User: The target is a STAS domain-containing protein from Picosynechococcus: MDINQQAVILRPNYTLVAPNLDGFWRSLHRAINDELSQEILVDLQQVEFIDSAAAVVLSQGTKLAEAHGKRLGCCGINSQVRMVLELTQMEQFVRIFENEAEFFTQTSQLFAA
The starting binder is a nanobody: QVQLQESGGGLVQAGGSLRLSCAASGSTEGINVMGWYRQAPGKQRELVAAITSGGSTNYANSVKGRFTISRDNAANTVYLQMNSLKPEDTAVYYCNVRKRETPVVERAYWGQGTQVTVSS

Predicted structure:
């Protein structure tokens, strides 16, 4: 049980919209299936806009990660991204953190092991 | 794969100093950020200090002026010089290394931790 924990951080540097969601989904799916990582962070600080399909993909990624026993979160969202998450009602399914440091402060389970 | 070896922890009196080291080995190309988090019993893990490959640093407010982070890029080793230690600095200190794998994918690695205990 003594393992080196790893996390995968996805930092898309493009707008997350339907034309490029297949590539993003493949990267996210690969991160979720990665045998060495237990945490996935989607850092959206370089993403100025998402559409409703992207919000659904983030929610689906969160559910898939949980099914694999992994923690997935998002950080760095701007007001437009937050608005789309709220309008699609996905903000209650997507775990949102202010930044990378906050995401990593939420790993107190490692201490209990 | 990146392997992290931490060292330098221990027991020290309040006001004393310790120096932590963390050496990264294995597939070390692309390491862009190295740093330290700490976790005291019953508390959340918190960022202590981080340093980029270019030398830019970031410190938690609680350690500014007392702790200094530095790195040796050729040795892929990060150091934390901890001066004027206080009992509230008592924690397990974890090395954290971030490696860029593609233009948009990074991986974070965590050390197993080294105990720092500051007695009053």
């Amino acid at each position: 049980m003594d393992i080196n924990q790893q996390a995968v951080i996805l930092r898309p540097n493009y707008t997350l919209v339907a034309p490029n969601l297949d590539g993003f989904w493949r990267s996210l799916h690969r991160a979720i299936n990665d045998e060495l990582s237990q945490e996935i962070l989607v850092d959206l600080q370089q993403v100025e806009f998402i559409d409703s399909a992207a919000a659904v993909v983030l929610s689906q990624g969160t559910k898939l990660a949980e099914a694999h026993g992994k923690r997935l979160g998002c950080c760095g969202i701007n007001s437009q991204v937050r608005m789309v998450l709220e309008l699609t009602q996905m903000e209650q399914f997507v775990r949102i953190f202010e930044n990378e440091a906050e995401f990593f402060t939420q790993t107190s389970q490692l201490f209990a092991a | 794969q990146v392997q992290l070896q931490e060292s330098g922890g221990g027991l020290v009196q309040a006001g004393g100093s310790l120096r932590l080291s963390c050496a990264a080995s294995g597939s070390t190309e692309g390491i862009n950020v190295m740093g330290w988090y700490r976790q005291a019993p019953g508390k959340q893990r918190e960022l202590v200090a981080a340093i980029t490959s270019g030398g830019s640093t970031n410190y938690a407010n609680s350690v500014k002026g007392r702790f200094t982070i530095s790195r040796d890029n050729a040795a892929n080793t990060v150091y934390l010089q901890m001066n004027s230690l206080k009992p509230e600095d008592t924690a397990v200190y974890y090395c954290n290394v971030r490696k860029r794998e593609t233009p948009v994918v990074e991986r974070a690695y965590w050390g197993q931790g080294t105990q720092v205990t500051v007695s009053s």
Where do they meet?

Advisor: The binder's CDR3 pairs backbone to backbone with the target's Q5 to R11 stretch, while framework residues Y37 and W110 rest against target F104 on a nearby helix. Numbering is sequential along each chain, with no antibody scheme. All structures and outcomes here are computed predictions, with no laboratory measurement behind them.

User: Binder Y109 rests against target Q6. Does Y109→R help or harm binding?

Advisor: Neither, really, in the prediction. Arginine keeps that contact and adds a salt bridge to target D2, which brings no evident benefit. The starting design stays.

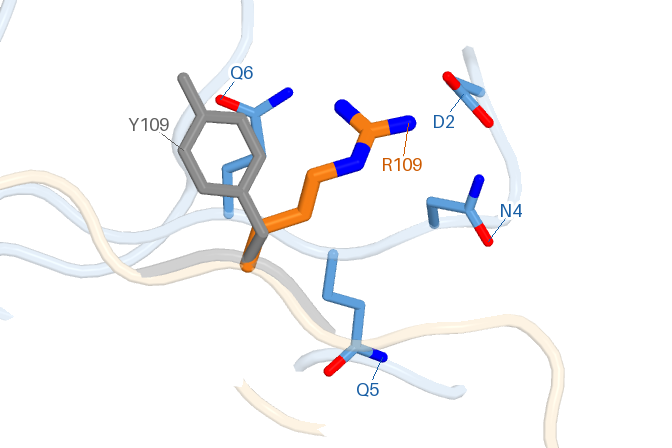
Y109→R near target D2 and Q6, with the old side chain gray, the new one orange and target residues blue. These views use one predicted model apiece and draw its polar contacts as dashes; the text counts only contacts that most of the models share.

User: Binder E106 pairs with target I9's backbone and forms a salt bridge with target R11. Gain, loss or no change from E106→D?

Advisor: A predicted gain, making this mutant the best design so far. Aspartate keeps both interactions and also packs against target I9. The shorter acid probably fits more snugly beside the strand.

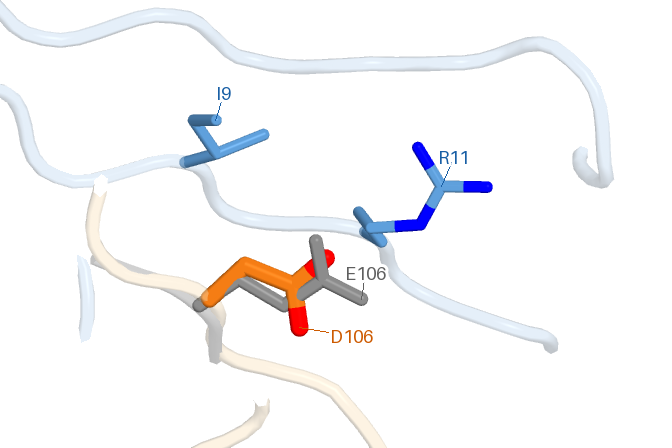
E106→D beside target I9 and R11.

User: Binder R98 touches target I9 and pairs with E100, close to the target's like-charged R11. Binder V104 meets target P12 and R11's backbone, and Y109 meets target Q6. Is complex formation favoured or disfavoured by R98→K, V104→I and Y109→R?

Advisor: Favoured, as modelled, and all three carry forward. K98 keeps target I9 and E100 without crowding R11's charge, I104 adds packing against target R11, and R109 stays on target Q6. Reduced repulsion may contribute, but no replacement can be credited alone.

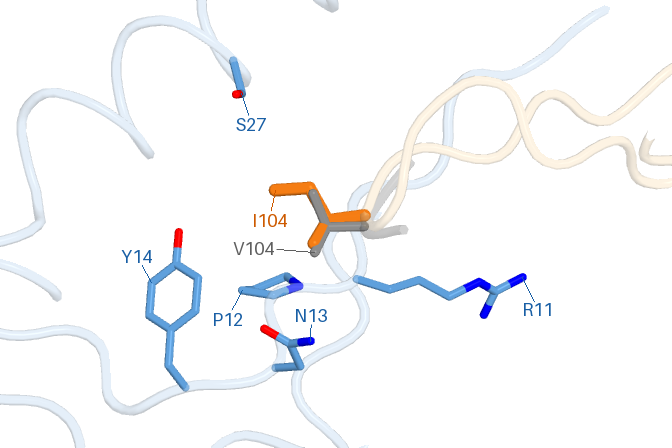
V104→I near target R11 and P12.

User: Binder V105 touches target L10, while R107 hydrogen-bonds to target Q6 and bridges to target D34. What is the net effect of V105→A with R107→L?

Advisor: A net loss in predicted binding. Alanine hardly reaches target L10, and leucine lies against target Q6 and V8 without either polar link. Either loss could be responsible.

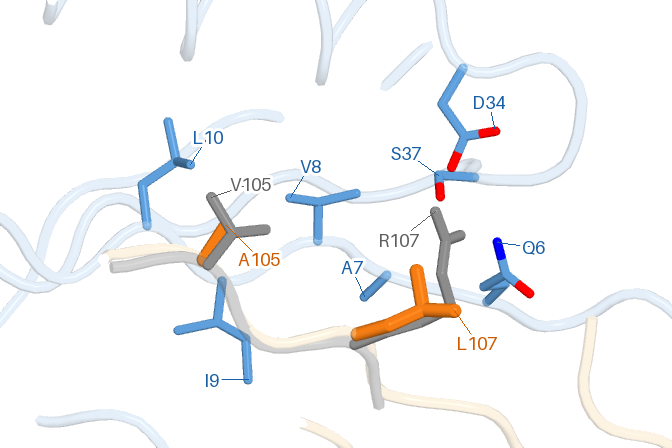
V105→A and R107→L with target Q6, V8, L10 and D34.

User: Binder I104 lies against target R11 and P12. Say we introduce I104→T: gain, loss or no real change?

Advisor: No real change is predicted, so isoleucine stays. Threonine gives up target P12 but keeps its packing and backbone bond with R11, suggesting that the proline contact matters little.

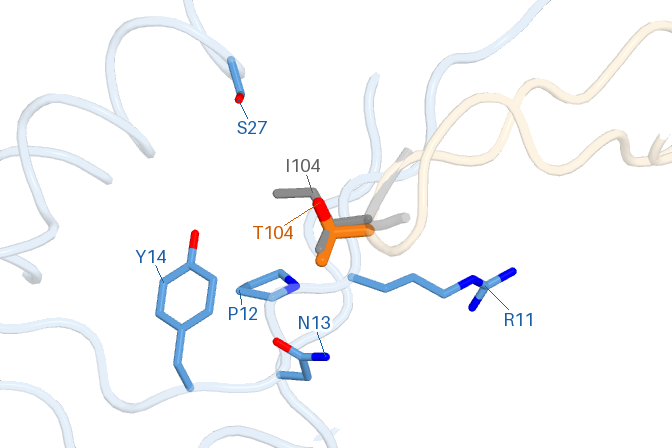
I104→T beside target R11 and P12.

User: Binder I104 touches target R11 and P12, D106 holds target I9 and R11, and A108 pairs with target A7's backbone. Does the I104→F, D106→G, A108→V mutant gain or lose affinity?

Advisor: It loses a great deal of predicted affinity. The backbone bonds survive, phenylalanine turns to target N13, and valine meets target I9 and F104. Glycine removes the salt bridge and may loosen the strand, though added bulk at 108 could also be costly.

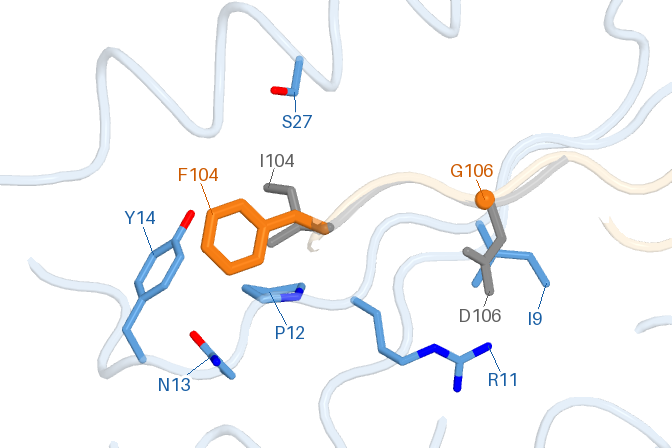
I104→F and D106→G near target I9, R11 and N13.

User: Starting from those same contacts, do I104→Q, D106→L and A108→D help or harm?

Advisor: They harm predicted binding. The binder sits differently, its strand slipping by two residues so that these positions pair with target I9, A7 and Q5. The new aspartate lands near target E39, where repulsion may add to the cost.

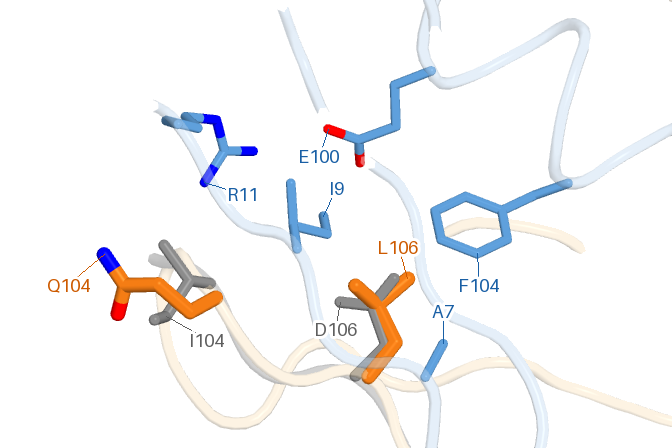
D106→L and I104→Q near target A7, I9 and F104, with the old binder overlaid on the new pose.

User: Binder D106 and R107 bridge to target R11 and D34, and A108 pairs with target A7. Do D106→E, R107→S and A108→P favour or disfavour the complex?

Advisor: They strongly disfavour it in the prediction. No reliable arrangement emerges, so contacts cannot explain the result. Proline lacks the backbone NH used in strand pairing, which is one plausible cause.

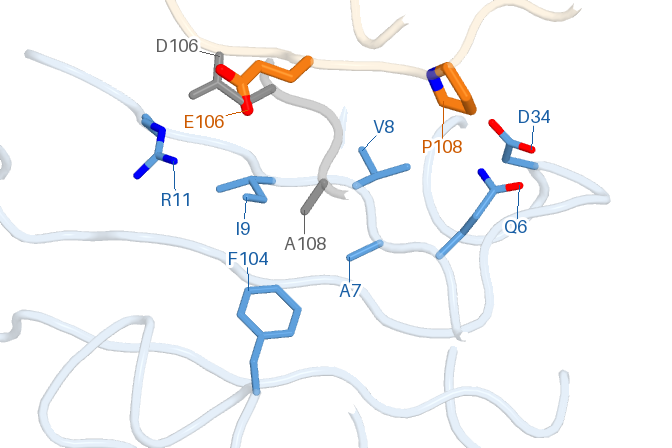
D106→E and A108→P with target A7, I9 and R11.

User: Binder K98 touches target I9 and bridges to E100, and I104 touches target R11 and P12. What is the net effect of K98→I with I104→T?

Advisor: A net gain in predicted binding, and this becomes the best design so far. I98 rests on target I9 without the salt bridge, T104 keeps just its backbone bond, and binder A108 now touches target F104. Since I104→T alone is neutral, K98→I probably drives the gain, perhaps by giving target I9 a better nonpolar partner.

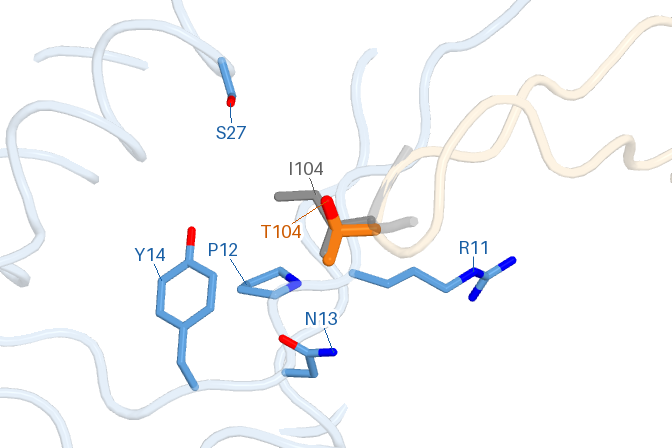
I104→T near target R11, P12 and N13.

User: Binder P103 has no lasting target contact. Suppose we make P103→E: gain, loss or no real change?

Advisor: No real change is expected, and proline stays. Glutamate hydrogen-bonds to target N13, but a bond at the rim may merely replace one with water.

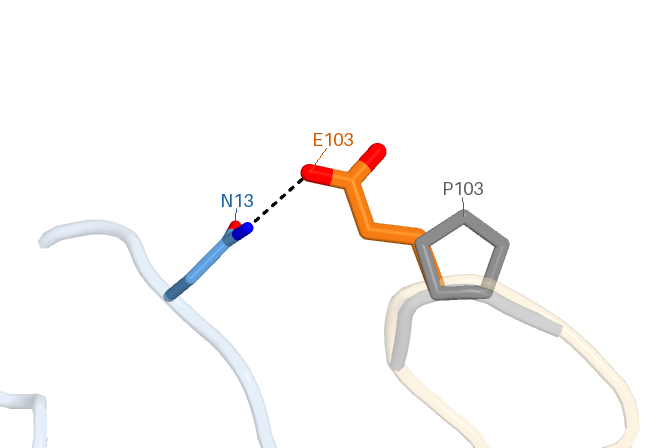
P103→E beside target N13.

User: Binder I98 touches target I9, D106 holds target I9 and R11, and R107 holds target Q6 and D34. Is affinity gained or lost with I98→M, D106→S and R107→Y?

Advisor: Predicted affinity falls sharply. Methionine and serine still touch target I9, and tyrosine lies on target Q6 and V8. Both salt bridges disappear, a likely cause, though the replacements cannot be separated.

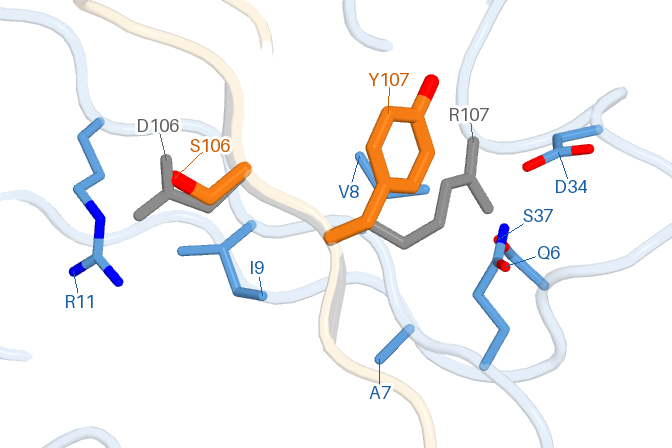
R107→Y and D106→S with target V8, R11 and D34.

User: Binder V105 touches target L10, R107 bridges to target D34, and both R107 and R109 meet target Q6. Do V105→W, R107→D and R109→A help or harm?

Advisor: They harm predicted binding severely. The mutant's placement is too uncertain to read contacts from. An acid facing target D34 could repel, and tryptophan may be too large for its spot.

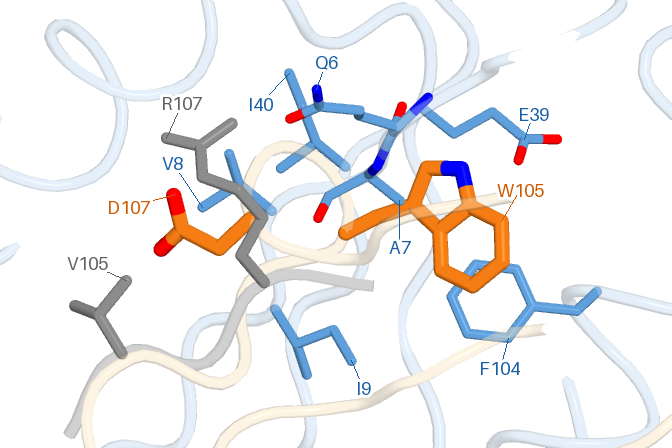
V105→W and R107→D laid onto the earlier design's pose, near target Q6, V8 and I9.

User: Binder E101 makes no consistent contact, and R109 touches target Q6. Gain, loss or no change from E101→L with R109→Y?

Advisor: No change in the prediction, so neither is kept. Leucine finds no steady partner either, and tyrosine lies against target Q6, apparently serving as well as arginine.

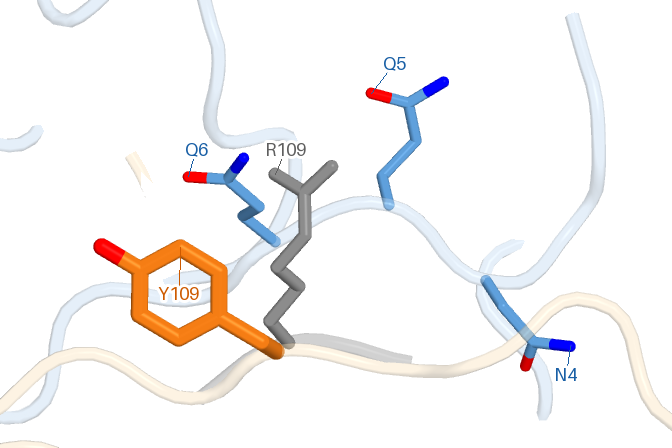
R109→Y beside target N4, Q5 and Q6.

User: Binder T104 pairs with target R11's backbone, and R107 holds target Q6 and D34. Is the complex favoured or disfavoured by T104→I with R107→Q?

Advisor: Disfavoured, as computed. Isoleucine regains packing against target R11, but glutamine only grazes target Q6 and A7. Isoleucine and threonine look interchangeable in the earlier comparison, so arginine's lost links are the likelier cause.

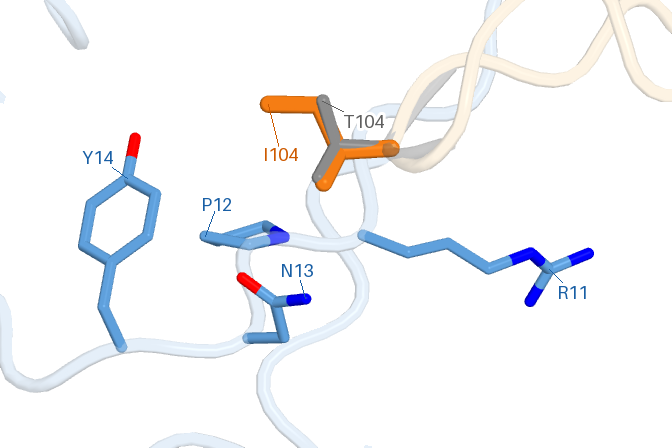
T104→I near target R11 and P12.

User: Binder I98 rests on target I9, and R109 on target Q6. What is the net effect of I98→L with R109→Q?

Advisor: A net loss in modelled binding. Glutamine keeps the target Q6 contact, while leucine only brushes target I9, R11 and E100. Shape at 98 may matter, although this pair does not isolate it.

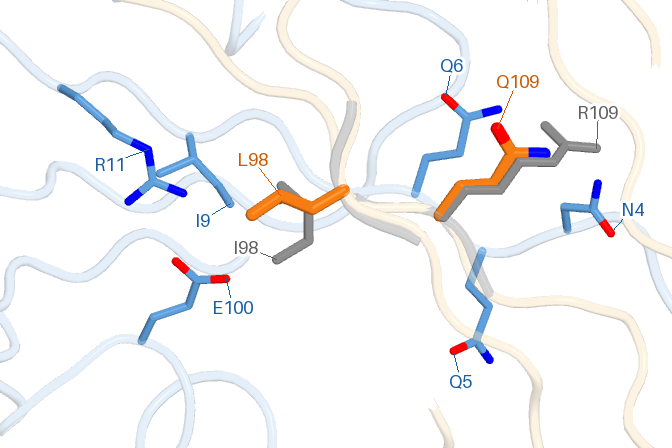
R109→Q and I98→L with target Q6, I9 and E100.

User: Binder R107 holds target Q6 and D34, while A108 pairs with target A7 and touches target F104. Say we make R107→Q and A108→H: gain, loss or no real change?

Advisor: A large predicted loss. Glutamine again drops arginine's links, and histidine presses against target A7 and F104. The fall exceeds that of the other R107→Q mutant, suggesting that bulk at 108 adds a penalty.

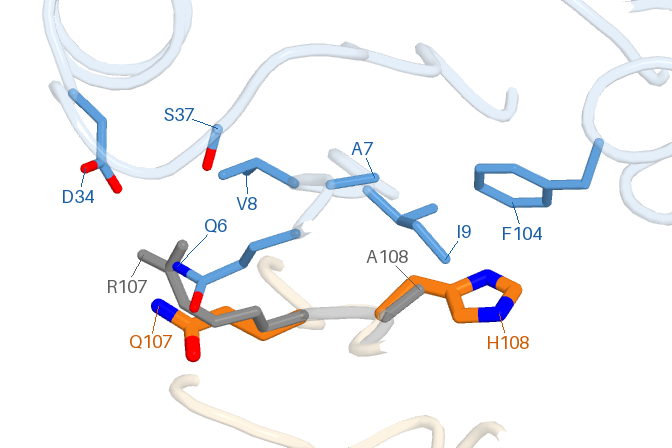
A108→H and R107→Q near target A7, D34 and F104.

User: From those same contacts, does the R107→K, A108→Y mutant gain or lose affinity?

Advisor: It loses heavily in predicted affinity. Lysine keeps the bridge to target D34 but not the bond to Q6. Tyrosine reaches target I9, F104 and E100, while binder I98 loses its hold on I9. The ring may be displacing useful packing.

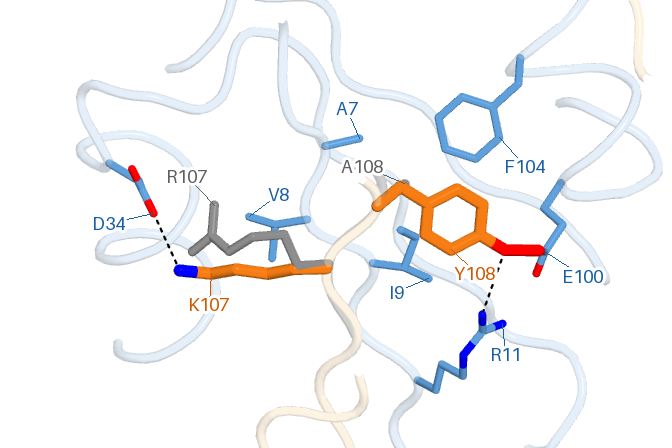
A108→Y and R107→K with target I9, D34, E100 and F104.

User: Binder I98 touches target I9, T104 pairs with target R11, and D106 contacts both. Do I98→V, T104→N and D106→F help or harm?

Advisor: Neither, really, by prediction, so none is kept. Valine scarcely reaches target I9, asparagine adds a bond to target R11's backbone and touches P12, and phenylalanine lies against R11. These new contacts may offset the lost packing and salt bridge.

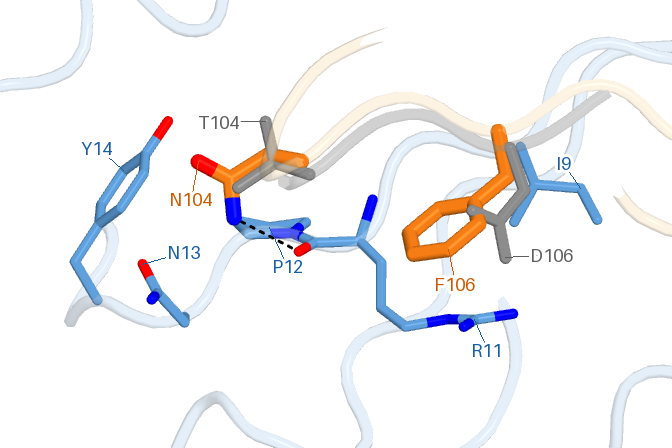
T104→N and D106→F near target I9, R11 and P12.

User: Which design is best overall?

Advisor: The one carrying R98→I, V104→T, E106→D and Y109→R, predicted to bind far better than the start: QVQLQESGGGLVQAGGSLRLSCAASGSTEGINVMGWYRQAPGKQRELVAAITSGGSTNYANSVKGRFTISRDNAANTVYLQMNSLKPEDTAVYYCNVIKRETPTVDRARWGQGTQVTVSS

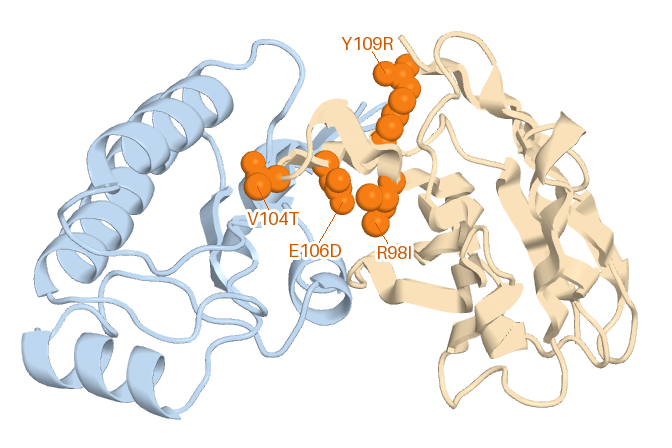
The final complex, with the target pale blue, the binder pale orange and side chains that differ from the start as orange spheres.

User: What does this target want from a binder?

Advisor: The predictions favour a strand whose positions 104, 106, 108 and 110 pair with the backbone of target R11, I9, A7 and Q5, with binder Y37 and W110 covering target F104.

Among the binder's side chains, they favour isoleucine at 98 against target I9, aspartate at 106 beside target R11, arginine at 107 reaching target Q6 and D34, and a small alanine at 108. The acid at 106 is not indispensable, since phenylalanine is tolerated in one combination. Valine at 105, against target L10, looks worth keeping. Every mutant altering 105, 107 or 108 fares worse, though each carries more than one replacement.

Binder positions 101, 103, 104 and 109 appear more forgiving, and extra contacts there need not help. The predictions argue against giving up R107, putting bulk, an acid or proline at 108, or removing the salt bridges at 106 and 107 together.